Client: The target is the EthD domain-containing protein from Shimazuella alba: MIKSVIIYKNVENSDAFKQFYLHEILPRVKNITGIIGINITNILQQIREDVIPSIRGVQFIIELYFESEQTMNEVAHTFECQELMTIMKNEAPGEVTSLLGRQNTYTNSRQKFLYAPRWDNE

The starting antibody Fv, numbered sequentially along each chain, is: VH: QVQLVESGGGVVQPGRSLRLSCAASGFTFSKYHMHWVRQAPGKGLEWVALIFYGDGKTYYSDSVKGRFTISRDNSKNTLYLQLKSLRPDDTAVYYCVGFRTDYNERYIEHWGQGTLVTVSS VL: DIQMTQSPSSLSASIGDRVTITCRASRHVNIYVNWYQHKPGRAPKLLIYEASNLQAGVPSRFSGSGSGTDFTFTISSLQPEDFATYYCQQREYFPFAFGGGTKVDIK

Consultant: Every structure and outcome here is a computed view of the interface, not a laboratory measurement.

Client: What happens with heavy-chain Phe99 to Trp plus light-chain Arg91 to Glu?

Consultant: The modelled interface deteriorates sharply. Originally, Phe99 in CDR-H3 rests against target Phe79, while Arg91 in CDR-L3 grazes target Phe79 and Glu80. The mutant cannot be placed reliably, so crowding by Trp and repulsion between glutamates are only possible explanations.

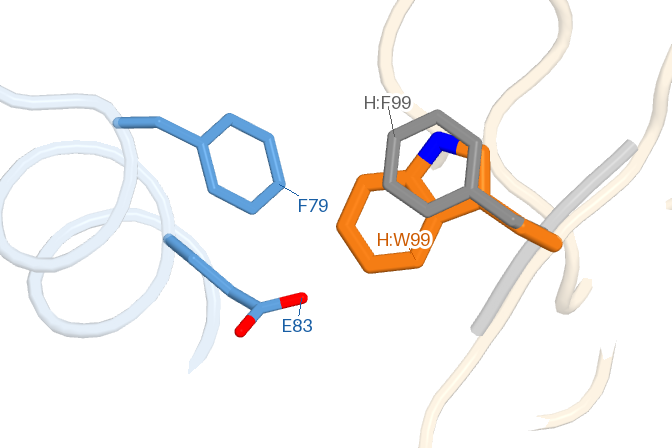
Heavy-chain Phe99 to Trp, overlaid on the earlier pose near target Phe79 and Glu83, with the old side chain gray, the new orange and target residues blue. Throughout, dashed lines are the polar contacts of just the one model drawn; the text counts only contacts that most of the models share.

Client: And heavy-chain Asp102 to Arg with light-chain Glu92 to Tyr?

Consultant: Predicted affinity increases, making this the current lead. Asp102 in CDR-H3 has no stable partner, whereas Arg forms a salt bridge with target Glu91. In CDR-L3, Tyr92 keeps the contacts with target Thr78 and the Phe79 backbone, hydrogen-bonds to the Thr33 backbone, and lies against Glu80 without the former like charge. Both mutations plausibly suit this acidic surface, but their contributions cannot be separated.

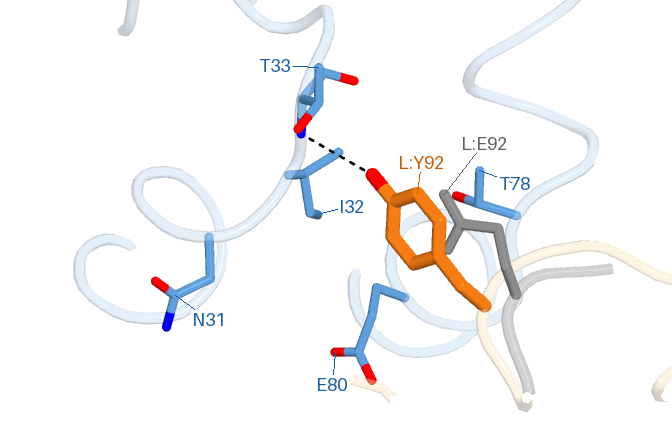
Light-chain Glu92 to Tyr, with target Asn31, Thr33, Thr78 and Glu80.

Client: What about heavy-chain Tyr53 to His with light-chain Phe94 to Ile?

Consultant: This design is predicted to bind much worse. Tyr53 in CDR-H2 contacts target Thr86 and hydrogen-bonds to Glu91; His scarcely reaches Glu91, and heavy-chain Lys31 loses its salt bridge there. Ile94 in CDR-L3 keeps target Phe79 and gains a backbone hydrogen bond with His77, but gives up Thr78. Either smaller side chain could be responsible.

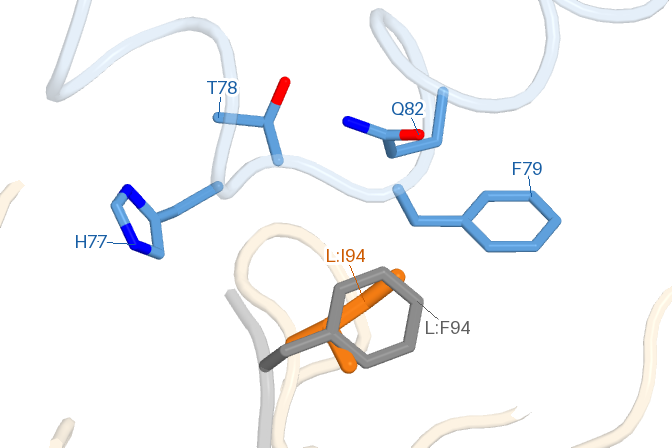
Light-chain Phe94 to Ile, with target His77, Thr78 and Phe79.

Client: How does heavy-chain Tyr103 to Trp fare?

Consultant: Predicted affinity is essentially unchanged. This CDR-H3 residue trades target Pro27 for Glu24 while staying against His23, and small gains and losses elsewhere seem to cancel. The current lead keeps Tyr.

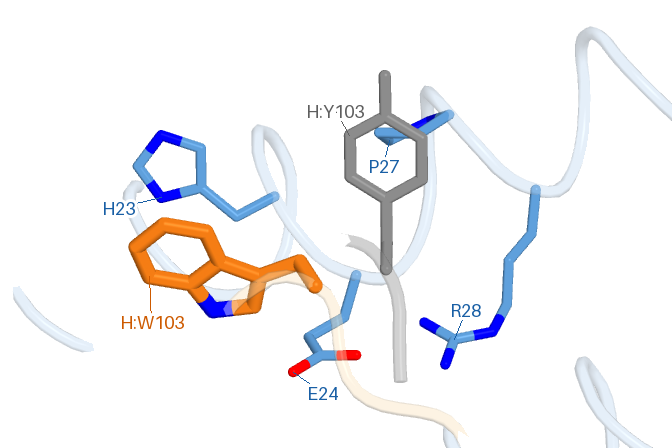
Heavy-chain Tyr103 to Trp, with target His23, Glu24 and Pro27.

Client: And heavy-chain Lys57 to Leu?

Consultant: The modelled interface holds steady, and Lys stays. In CDR-H2, a hydrogen bond to target Gln82 gives way to packing against the same residue, suggesting that this bond is replaceable.

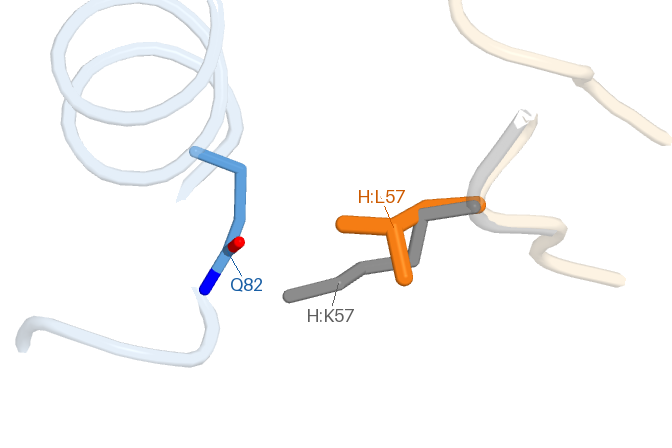
Heavy-chain Lys57 to Leu, beside target Gln82.

Client: What does light-chain Tyr93 to Phe do?

Consultant: It is predicted to bind about equally well, so the current lead stands. Either ring sits against target Thr78 from CDR-L3, and the hydroxyl apparently adds little.

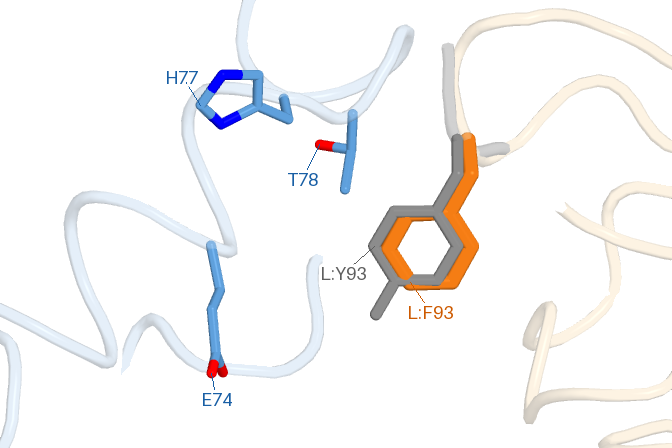
Light-chain Tyr93 to Phe, with target Glu74, His77 and Thr78.

Client: Suppose heavy-chain Tyr53 to His is paired with light-chain Tyr92 to Phe?

Consultant: Predicted affinity decreases. His53 retains the contacts with target Thr86 and Glu91, yet heavy-chain Lys31 again loses its salt bridge. Phe92, lacking a hydroxyl, drops the hydrogen bond to target Thr33 and also leaves Glu80, while light-chain Asn30 loses its bonds to target Asn31 and Thr33. With losses on both chains, neither mutation can be singled out.

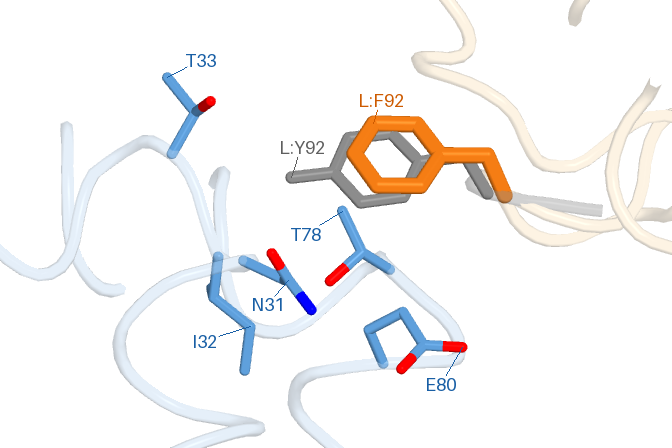
Light-chain Tyr92 to Phe, with target Asn31, Thr33, Thr78 and Glu80.

Client: What about light-chain Phe94 to Tyr?

Consultant: The modelled interface improves, and this becomes the current lead. The ring keeps target Phe79 and exchanges Thr78 for Gln82, where it also hydrogen-bonds as heavy-chain Lys57 lets go. Heavy-chain Leu50 now meets target Phe79, and heavy-chain Arg100 pairs with target Glu91. Tyrosine probably suits a spot where an aromatic neighbor adjoins a polar amide.

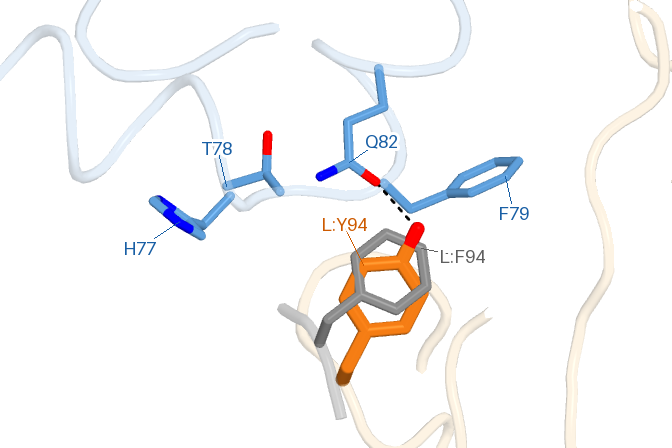
Light-chain Phe94 to Tyr, with target Thr78, Phe79 and Gln82.

Client: And heavy-chain Gly54 to Thr?

Consultant: That is predicted to stabilize the complex, so it joins the current lead. Gly54 in CDR-H2 only brushes target Asn90, whereas Thr nestles against target Thr86 and hydrogen-bonds to it. Heavy-chain Asp55 also reaches that threonine, although heavy-chain Tyr53 cedes some contacts. A small polar side chain seems to fill unused space beside this helix.

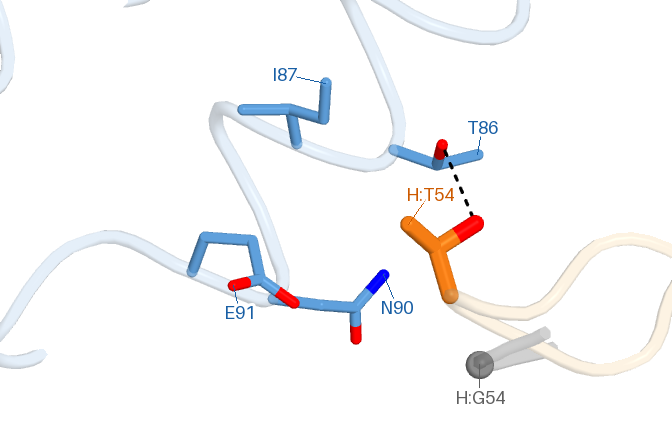
Heavy-chain Gly54 to Thr, with target Thr86 and Asn90.

Client: How about heavy-chain Leu50 to Tyr?

Consultant: Predicted affinity decreases steeply. Both side chains contact target Phe79 from CDR-H2, but with Tyr, heavy-chain Thr54 loses its hydrogen bond to target Thr86 and heavy-chain Asp55 pulls away too. The bulkier ring may displace the loop.

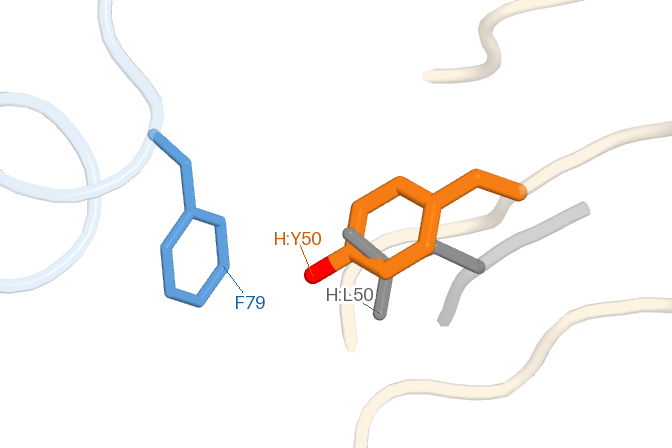
Heavy-chain Leu50 to Tyr, beside target Phe79.

Client: What comes of heavy-chain Thr101 to Phe with heavy-chain Arg102 to Gly?

Consultant: The pair is predicted to destabilize the complex greatly. In the current lead, Thr101 hydrogen-bonds to target Arg28 and Glu83, while Arg102 now lies along target Pro27 and Arg28 and bonds to the His23 backbone. Phe keeps target Phe79 and a backbone bond to Arg28 but abandons Glu83; Gly holds nothing steadily. Light-chain Arg91 also loses a salt bridge with target Glu80. Stripping polar side chains from CDR-H3 likely hurts, though each mutation's share is unclear.

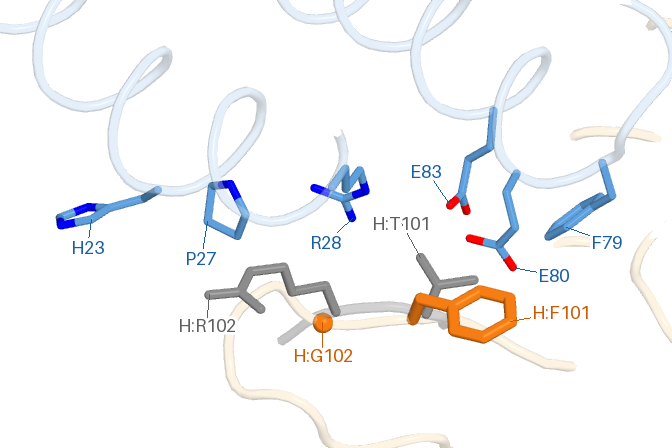
Heavy-chain Thr101 to Phe and Arg102 to Gly, with target His23, Pro27, Arg28, Phe79 and Glu83.

Client: And heavy-chain Thr54 to Tyr?

Consultant: This one is predicted to bind worse. Tyr still touches target Thr86, but its hydrogen bond goes to Asn90 instead. Heavy-chain Lys31, Asp55 and Tyr59 lose contacts with target Glu91, Thr86 and Gln82, respectively. The site seems to reward a small side chain over a long ring.

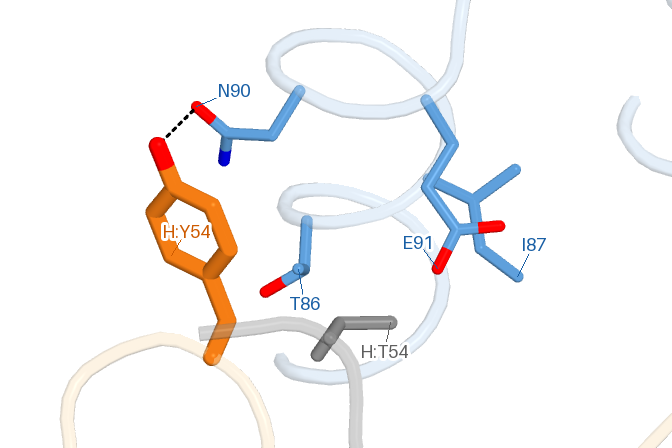
Heavy-chain Thr54 to Tyr, with target Thr86 and Asn90.

Client: What about heavy-chain Asp55 to Arg with light-chain Asn30 to Asp?

Consultant: The modelled interface deteriorates badly. Arg55 finds no lasting partner where Asp touches target Thr86. In CDR-L1, Asp30 keeps the bond to target Thr33 but loses Asn31, perhaps because a carboxylate cannot donate a hydrogen bond to the backbone as an amide can. The binder also shifts, detaching heavy-chain Thr54, so the cause is hard to assign.

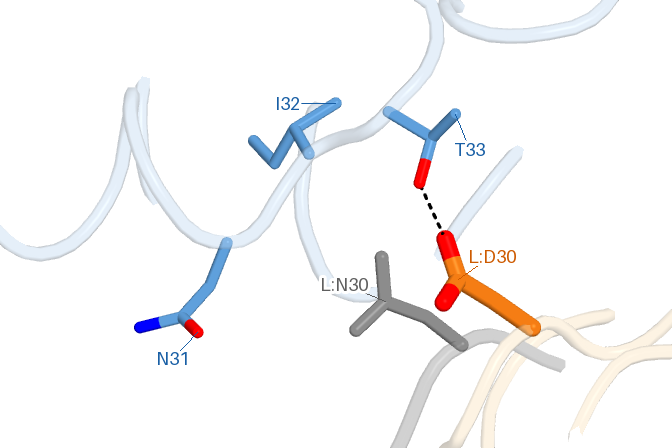
Light-chain Asn30 to Asp, with target Asn31 and Thr33.

Client: How does light-chain Tyr92 to Asn do?

Consultant: Predicted affinity stays about level, and Tyr remains. Asn keeps target Thr78 and the backbone bond with Phe79 while losing Thr33 and Glu80. Those extra tyrosine contacts therefore look dispensable; being uncharged near target Glu80 may matter more.

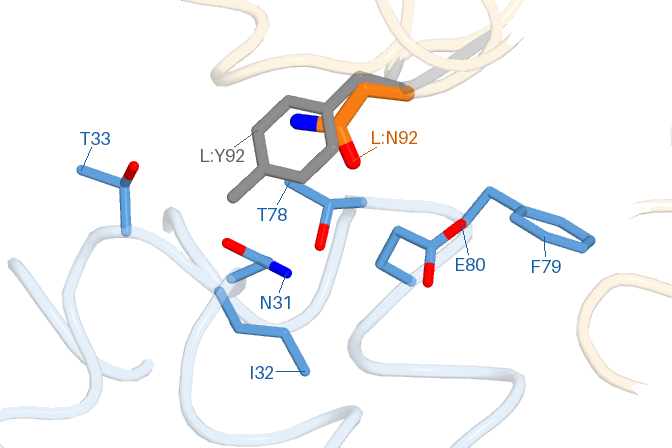
Light-chain Tyr92 to Asn, with target Thr33, Thr78, Phe79 and Glu80.

Client: And light-chain Ile31 to Asp?

Consultant: It is predicted to destabilize the complex. Ile31 in CDR-L1 only skims target Asn31, and Asp makes no persistent contact. However, light-chain Arg91 loses its salt bridge with target Glu80, light-chain Glu50 approaches that same acid, and contacts with target Thr33 fall away. Added negative charge may unsettle the neighborhood.

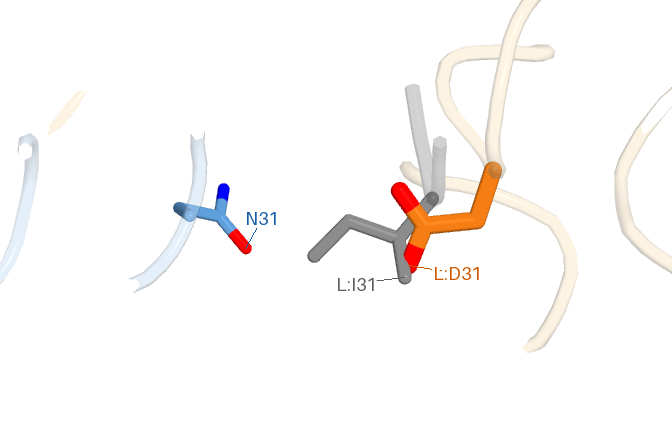
Light-chain Ile31 to Asp, beside target Asn31.

Client: What about heavy-chain Tyr53 to His with heavy-chain Phe99 to Trp?

Consultant: Predicted affinity decreases. His replaces packing against target Glu91 with a hydrogen bond, and Trp, like Phe, contacts target Phe79. Heavy-chain Thr54 loses its bond to target Thr86, and heavy-chain Lys31 loses its salt bridge, as in every His53 design. That pattern casts suspicion on His, but neither mutation appears alone.

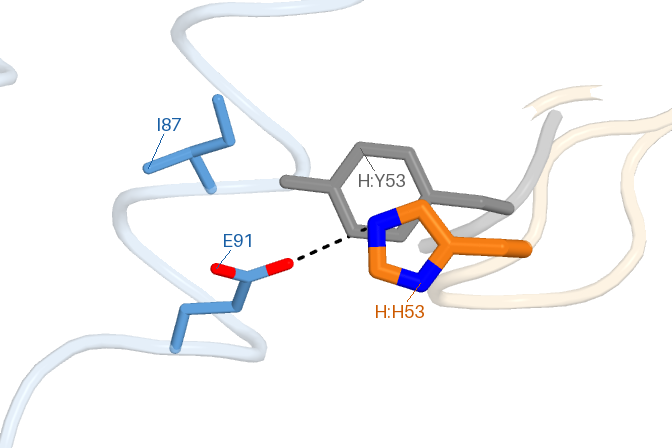
Heavy-chain Tyr53 to His, with target Ile87 and Glu91.

Client: Which design comes out best overall?

Consultant: The one carrying heavy-chain Gly54 to Thr and Asp102 to Arg, plus light-chain Glu92 to Tyr and Phe94 to Tyr. It is predicted to bind far better than the start, with a confidently modelled interface.

Its sequence is: VH: QVQLVESGGGVVQPGRSLRLSCAASGFTFSKYHMHWVRQAPGKGLEWVALIFYTDGKTYYSDSVKGRFTISRDNSKNTLYLQLKSLRPDDTAVYYCVGFRTRYNERYIEHWGQGTLVTVSS VL: DIQMTQSPSSLSASIGDRVTITCRASRHVNIYVNWYQHKPGRAPKLLIYEASNLQAGVPSRFSGSGSGTDFTFTISSLQPEDFATYYCQQRYYYPFAFGGGTKVDIK

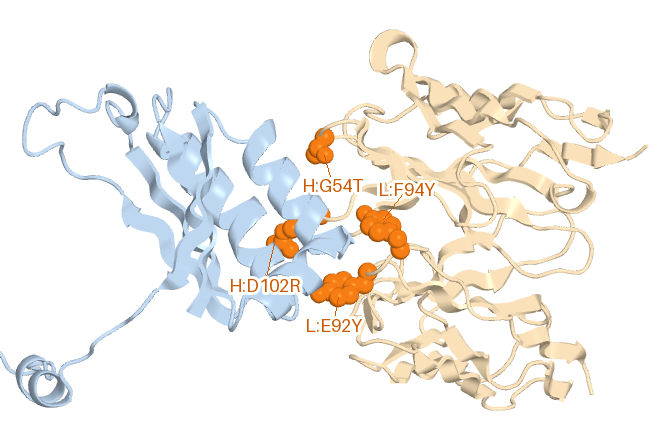
The final complex, with the target pale blue, the binder pale orange and the mutated side chains as orange spheres.

Client: So what does this target want from a binder?

Consultant: The predictions favor surrounding target Phe79 with hydrophobic and aromatic side chains: heavy-chain Leu50, Phe52 and Phe99, and light-chain Tyr94 and Phe96. Around that core they favor hydrogen bonding, from light-chain Tyr94 to target Gln82, heavy-chain Thr54 to target Thr86, heavy-chain His33 and Thr101 to target Glu83, and light-chain Asn30 to target Asn31. Positive charges meet the acids, heavy-chain Lys31 at target Glu91 and light-chain Arg91 at target Glu80, while heavy-chain Arg102 reaches the helix bearing target Arg28.

Heavy-chain positions 57 and 103 and light-chain 93 look tolerant, and light-chain 92 accepts neutral Tyr or Asn. The predictions disfavor large rings at heavy-chain 50 and 54 and an acid at light-chain 31. More tentatively, since these mutations come only in pairs, they discourage His at heavy-chain 53, Trp at heavy-chain 99, removing the polar side chains at heavy-chain 101 and 102, and acids at light-chain 30, 91 and 92.